Notebook on a nanobody against a SinR family protein

The problem here was a mixed patch of surface. Tryptophans offer broad, flat, greasy faces, but lysines and acids sit close by, so a binder has to bury aromatic surface without stranding charge. Exposed strand backbone adds a third demand, since it looks for hydrogen-bonding partners. The target is a SinR family protein, and the sequence used may be only one domain of it.

Target sequence: MNTILIGYDLNKKGQNYETLISEIKKLGTWWHCLDSTWLIKSNATPVSILEKLKQFIDSNDELFITQIYNNSAWIGFNKECSDWLRQNL

The binder is a nanobody, which meets its target mainly through three loops, CDR1, CDR2 and CDR3. Residues are numbered sequentially along each chain. Structures and effects alike were computed, each effect resting on how a prediction model judged the interface, and nothing was measured.

Starting nanobody: QVQLQESGGGLVQAGGSLRLSCAASGSTSRIWLMGWYRQAPGKEREQVAGILSSGATSYADSVKGRFTISRDNDTVYLQMNSLKPEDTAVYYCAAERRGPHYTPGDAPYWGQGTQVTVSS

Predicted structure:
Amino acid sequence: MNTILIGYDLNKKGQNYETLISEIKKLGTWWHCLDSTWLIKSNATPVSILEKLKQFIDSNDELFITQIYNNSAWIGFNKECSDWLRQNL
Amino acid sequence: QVQLQESGGGLVQAGGSLRLSCAASGSTSRIWLMGWYRQAPGKEREQVAGILSSGATSYADSVKGRFTISRDNDTVYLQMNSLKPEDTAVYYCAAERRGPHYTPGDAPYWGQGTQVTVSS
């Protein structure tokens, strides 16, 4: 089970965010402690996740998906957000 | 935790208007998503409208052009115009905080609901 980072910029002209967000939450257990950045636990590849999610964004939106590894650092999160990172990175 | 309190429901004739309010209290600083759901008797709860902390909005097709969601700090509003008898339902406020979730799917906090009844 890998940790996948999903980052996006959603332009206000594109107004269908509900489906994108719901689909992200369905991918696995998730971490949403930044406004536009999600971490999920999944065996799916970044390419396969992109193919699924791209149908829920428009041409003005930006989406970045990558696998991340245990060489990470963070600051400023509360305990529950930090605990998830310790457990899953 | 987050507590949500709805208000503004009631009885209205078809074609009329109502404005629902929902005030969030408690640990509200991490609320990034607020919205409205409704449940008619014998039906499943359905999303009506949502608003992100960014201001981006989402609406069910059945209410587009008639309902408007807005947010002011920790209070969300639903302006309902051109009401129809099929809009009759209990309307629930929902909010979601930023954070982790250890199972797939949504993790909203729910209000107790407010009744909206539209008579013909």

The first design carried R98G/G105D, both in CDR3. R98 had packed on the target's H32 and C33 and formed a salt bridge with D35, while G105 had paired backbone to backbone with K25 and also bonded to W30 through its backbone. Let's talk about R98G/G105D: it was predicted to hurt binding to the target. G98 hardly reached H32, D105 held nothing steadily, and binder D106 lost its salt bridge with K25. Losing the arginine's charge and bulk probably contributed, but the edits were not separated. The start remained the running best.

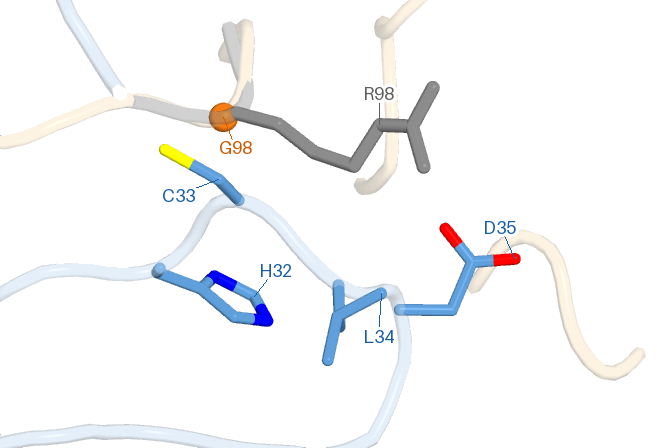
Close-up of R98G with target residues H32, C33, L34 and D35; the old side chain is gray, the new one orange and the target blue. Dashes in these pictures mark polar contacts in a single prediction; the text goes by what most predictions agree on, which may be fewer bonds.

Next came L52V in CDR2, where L52 had packed on the target's I21. The L52V variant, set against the running best, was predicted to be an equivalent binder of the target. V52 packed on Y17 instead, and the binder's S54 lost a backbone hydrogen bond to K12. One greasy side chain had replaced another, which may be why little changed. The edit was not kept.

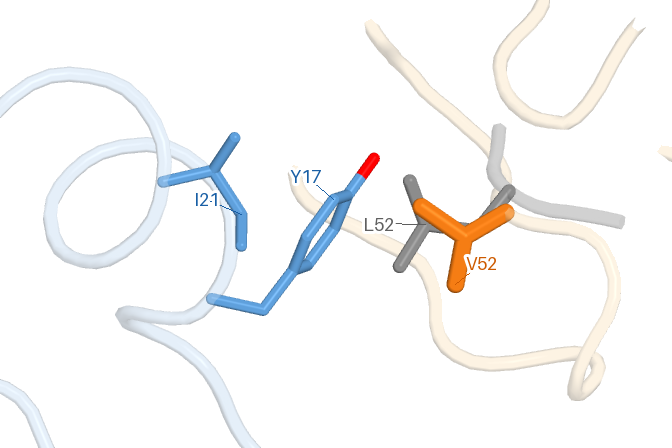
Close-up of L52V with target residues Y17 and I21.

E96F/H101F changed two CDR3 positions. E96 had made a salt bridge with the target's K25, and H101 had packed on W30 while pairing with its backbone. Compared with the running best, E96F/H101F was predicted to reduce affinity for the target by a large margin. The model could not settle on a reliable placement, so there were no new contacts to read. Phenylalanine cannot replace the glutamate's charge beside K25, a likely part of the loss, though the share of each edit is unknown. Neither was kept.

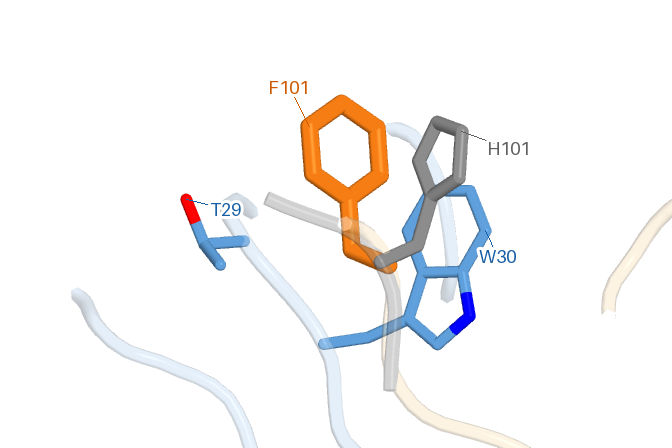
Close-up of H101F with target residues T29 and W30.

R98F returned to the arginine that packed on H32 and C33 and bridged to D35. The interaction made by the R98F variant was predicted to gain strength over the running best. F98 packed on H32, C33 and D35, and binder R30 gained a side-chain hydrogen bond to the backbone of C33, while S54 lost its bond to K12. The aromatic ring probably suits this mostly uncharged pocket edge, enough to outweigh the lost salt bridge. R98F was carried forward.

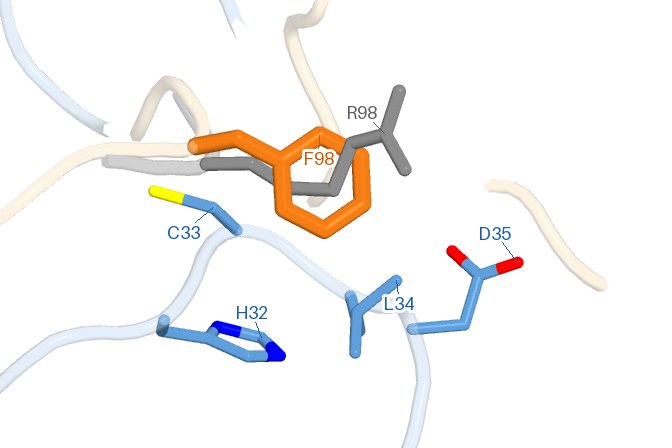
Close-up of R98F with target residues H32, C33, L34 and D35.

S54R, in CDR2, began from a serine with no steady contact in the running best. Carrying S54R, the complex with the target was predicted to be as stable as the running best. R54 did pack on D35 and form a salt bridge with it. A charged pair at an exposed site often pays for itself only partly, because both partners give up water, and that may apply here. The serine stayed.

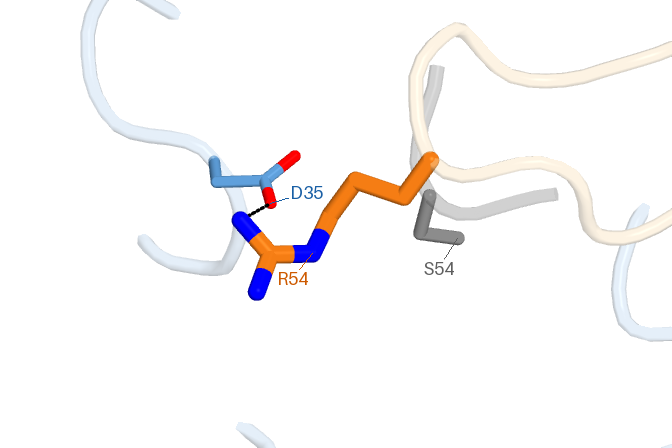
Close-up of S54R with target residue D35.

P108Y sat near the end of CDR3, where P108 had no steady contact with the target. Let's talk about P108Y: it was predicted to help binding to the target. Y108 itself came only marginally near K25. Elsewhere, binder E96 now packed on W30, and R30 lost its bond to C33. These contacts do not really explain the gain. P108Y joined the running best.

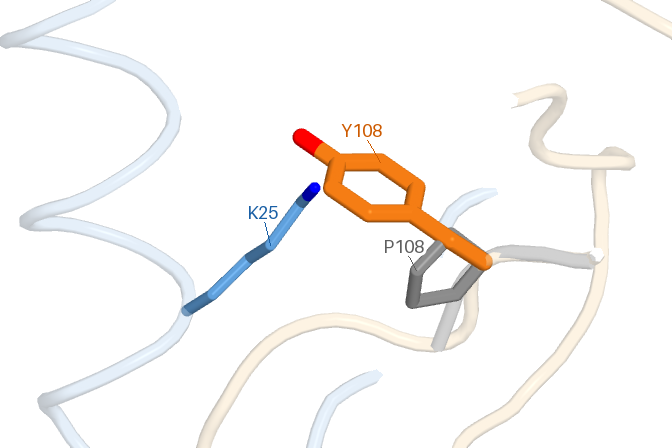
Close-up of P108Y with target residue K25.

F98I/G99F altered two neighbors. F98 had packed on H32, C33 and D35, and G99 had paired backbone to backbone with H32. The F98I/G99F variant, set against the running best, was predicted to be a far weaker binder of the target. No trustworthy pose emerged, so the contacts could not be compared. One edit removed an aromatic ring and the other put bulk where there had been none; either could have done the harm. Both were dropped.

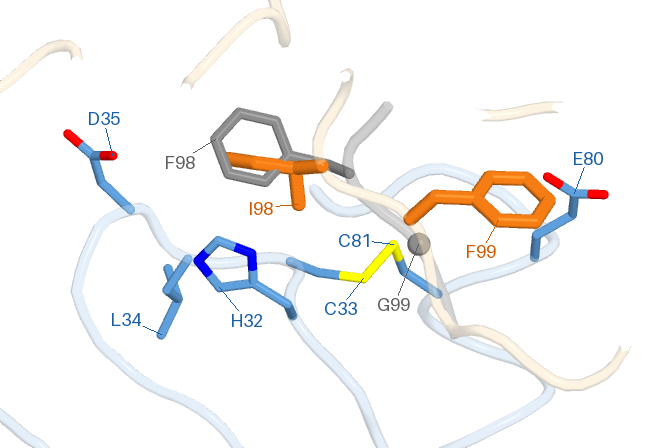
Close-up of F98I/G99F with target residues H32, C33, L34, D35, E80 and C81.

S58E replaced a CDR2 serine that packed on the target's Y17. Compared with the running best, S58E was predicted to preserve affinity for the target. E58 packed on N16 and E18 and made a hydrogen bond to the backbone of E18, but it also brought its negative charge close to that of E18. The new bond and the like charges may roughly have cancelled. The serine was retained.

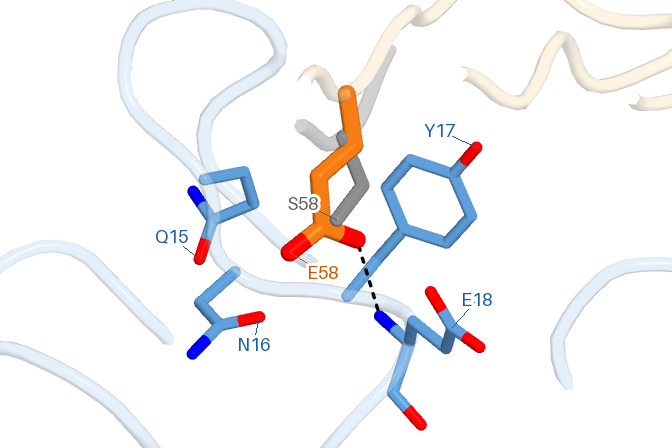
Close-up of S58E with target residues Q15, N16, Y17 and E18.

G105T tested the CDR3 glycine that paired with the backbone of K25 and bonded to W30. The interaction made by the G105T variant was predicted to lose much of its strength against the running best. T105 held no steady contact, and nearby P104 lost its packing on K26 and G28. A larger side chain may not fit where this backbone runs against the target. Glycine stayed at 105.

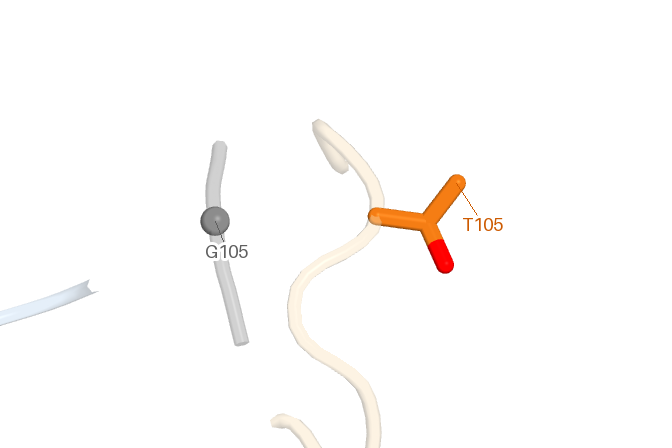
Close-up of G105T, with the old binder laid onto the new pose and no target residue close enough to be drawn.

G99F was then made alone, at the glycine paired with the backbone of H32. Carrying G99F, the complex with the target was predicted to be less stable than the running best. The pairing with H32 survived and F99 packed on W30, yet binder E96 lost its own contact with W30. The added bulk probably disturbed its surroundings more than its new packing repaid. The glycine was kept.

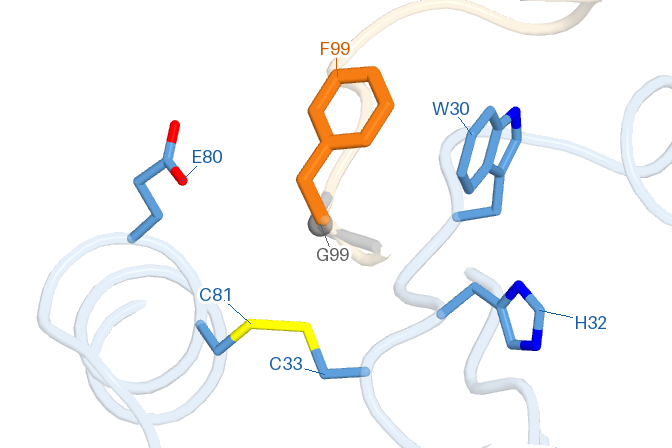
Close-up of G99F with target residues W30, H32, C33, E80 and C81.

W32L/T57S paired a CDR1 edit with a CDR2 edit. W32 had packed on I21, H32 and W38 of the target, and T57 had made a hydrogen bond to Q15. Let's talk about W32L/T57S: it was predicted to hurt binding to the target. L32 kept only H32, and S57 merely approached Q15. Binder R30 gained a salt bridge with D35 and Q47 a hydrogen bond to E18, without making up the difference. Leucine's smaller, non-aromatic surface is a plausible cause, but T57S was not tested apart. Neither edit stayed.

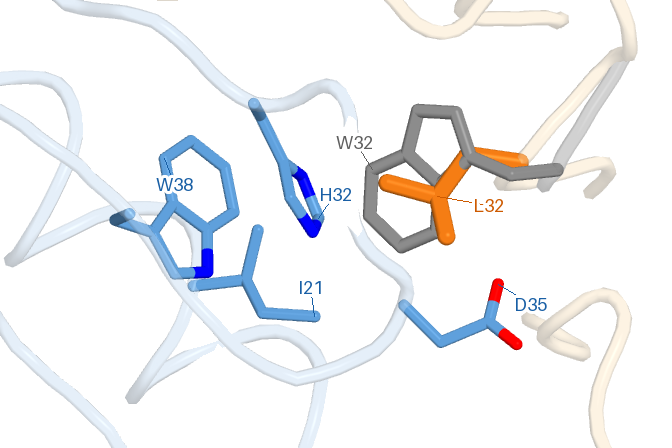
Close-up of W32L with target residues I21, H32, D35 and W38.

Y108E replaced the tyrosine gained earlier, which lay only loosely near K25. The Y108E variant, set against the running best, was predicted to be a weaker binder of the target. E108 came no closer to K25 despite its opposite charge, and binder E96 lost its packing on W30. That loss may matter, but the direct contacts say little. Y108 remained.

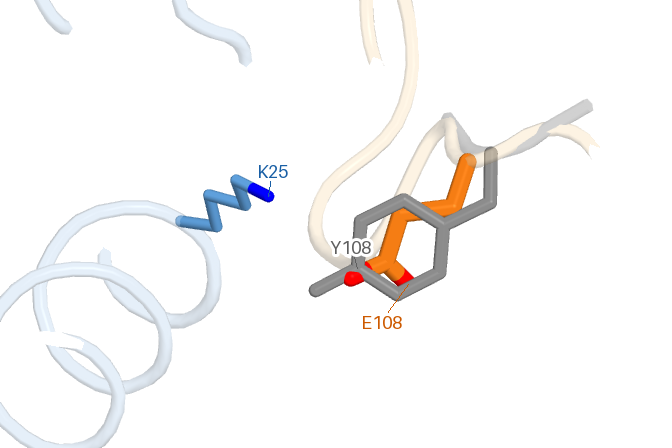
Close-up of Y108E with target residue K25.

S58R went back to the serine packing on Y17, this time with a positive charge. Compared with the running best, S58R was predicted to preserve affinity for the target. R58 packed on N16 and E18, with no salt bridge found. As neither charge at 58 shifted the prediction, little seems to depend on this position. The serine stayed.

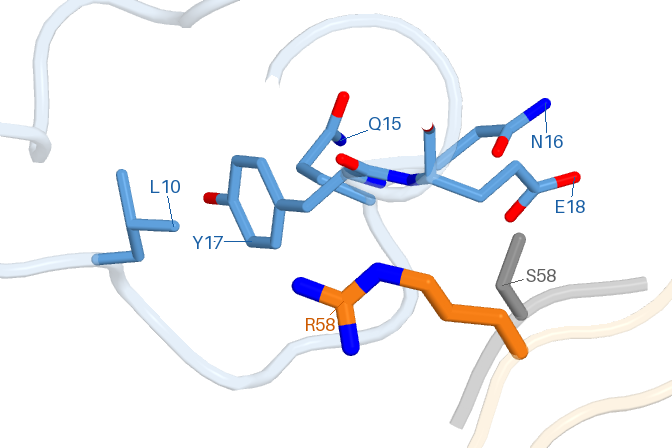
Close-up of S58R with target residues L10, Q15, N16, Y17 and E18.

L33Y/T103G joined a CDR1 edit to a CDR3 edit. L33 had no steady contact, and T103 only skirted G28, T29 and W30. The interaction made by the L33Y/T103G variant was predicted to gain strength over the running best. Y33 packed on E18 and hydrogen-bonded to it, G103 made a backbone hydrogen bond to T29, and Q47 gained a bond to E18, while P100 lost its packing on W31. A polar tyrosine plausibly suits E18 better than leucine, but the credit cannot be divided. Both edits were carried forward.

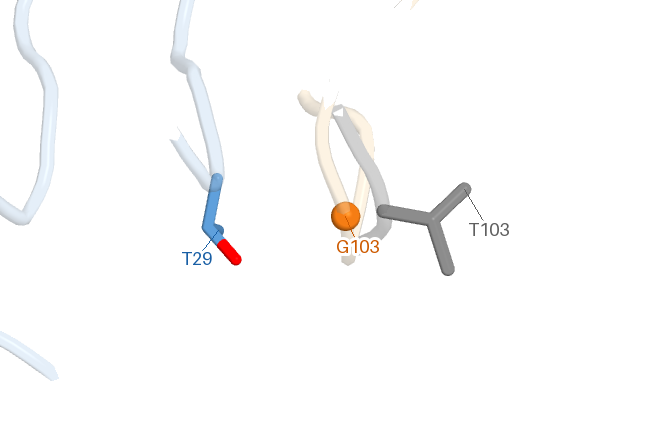
Close-up of T103G with target residue T29.

S58Y tried an aromatic at 58, where the serine now packed on E18. Carrying S58Y, the complex with the target was predicted to be as stable as the running best. Y58 packed on N16 and hydrogen-bonded to it, in place of the contact with E18. One modest contact probably stood in for another. The serine was kept.

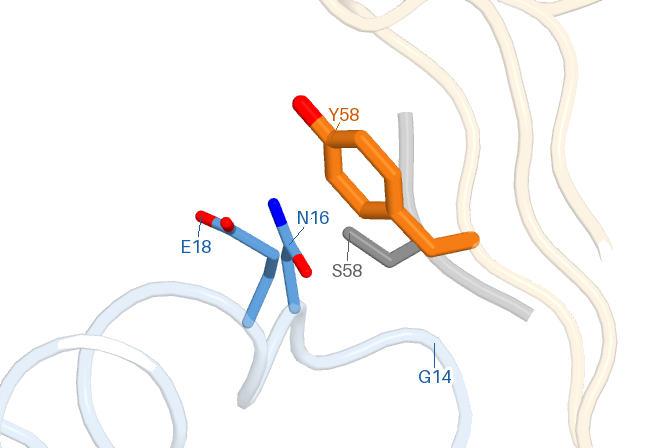
Close-up of S58Y with target residues G14, N16 and E18.

P100T changed a CDR3 proline that packed on E80 and W84. Let's talk about P100T: it was not predicted to change binding to the target. T100 packed on W31 and W84 and bonded to E80 through both backbone and side chain. The polar gains may have been offset by lost greasy contact with E80. Proline stayed.

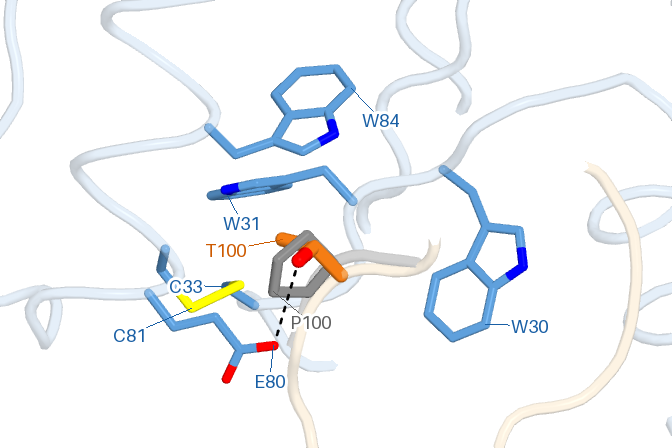
Close-up of P100T with target residues W30, W31, C33, E80, C81 and W84.

The best design overall was therefore the one that added L33Y/T103G to R98F and P108Y. It was predicted to bind far more strongly than the start, with a confidently modelled interface.

Final nanobody: QVQLQESGGGLVQAGGSLRLSCAASGSTSRIWYMGWYRQAPGKEREQVAGILSSGATSYADSVKGRFTISRDNDTVYLQMNSLKPEDTAVYYCAAERFGPHYGPGDAYYWGQGTQVTVSS

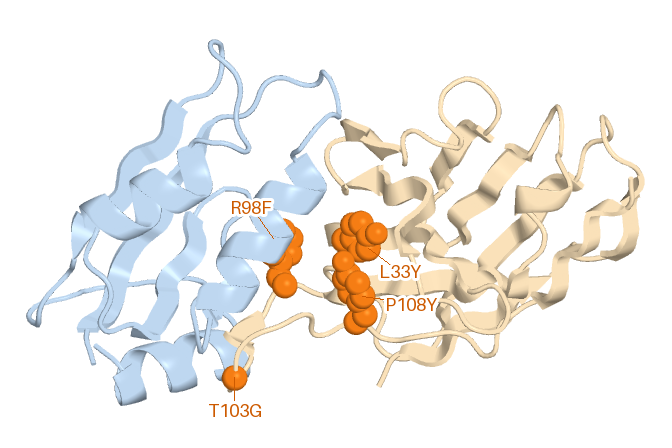
The whole final complex, with the target pale blue, the binder pale orange and the side chains that differ from the start shown as orange spheres.

What does this target want from a binder? The predictions favor a CDR3 that lies along the strand backbone, with glycine at 99 and 105 to pair with H32 and K25; bulk at either place is best avoided. At 98 they favor phenylalanine against H32, C33 and D35, over arginine. Tryptophan at 32 appears worth keeping for its broad packing on I21 and H32, though its replacement was tested only alongside T57S. Tyrosine at 33 offers E18 both packing and a hydrogen bond, and glycine at 103 reaches T29, but their benefit was seen only jointly. Tyrosine at 108 is favored over proline and glutamate for reasons the contacts leave open. E96 beside K25 and H101 against W30 look best left alone, since replacing both with phenylalanine was predicted to be very costly. Positions 52, 54, 58 and 100 tolerated the changes tried, so a new contact there, even a salt bridge, should not be expected to add much.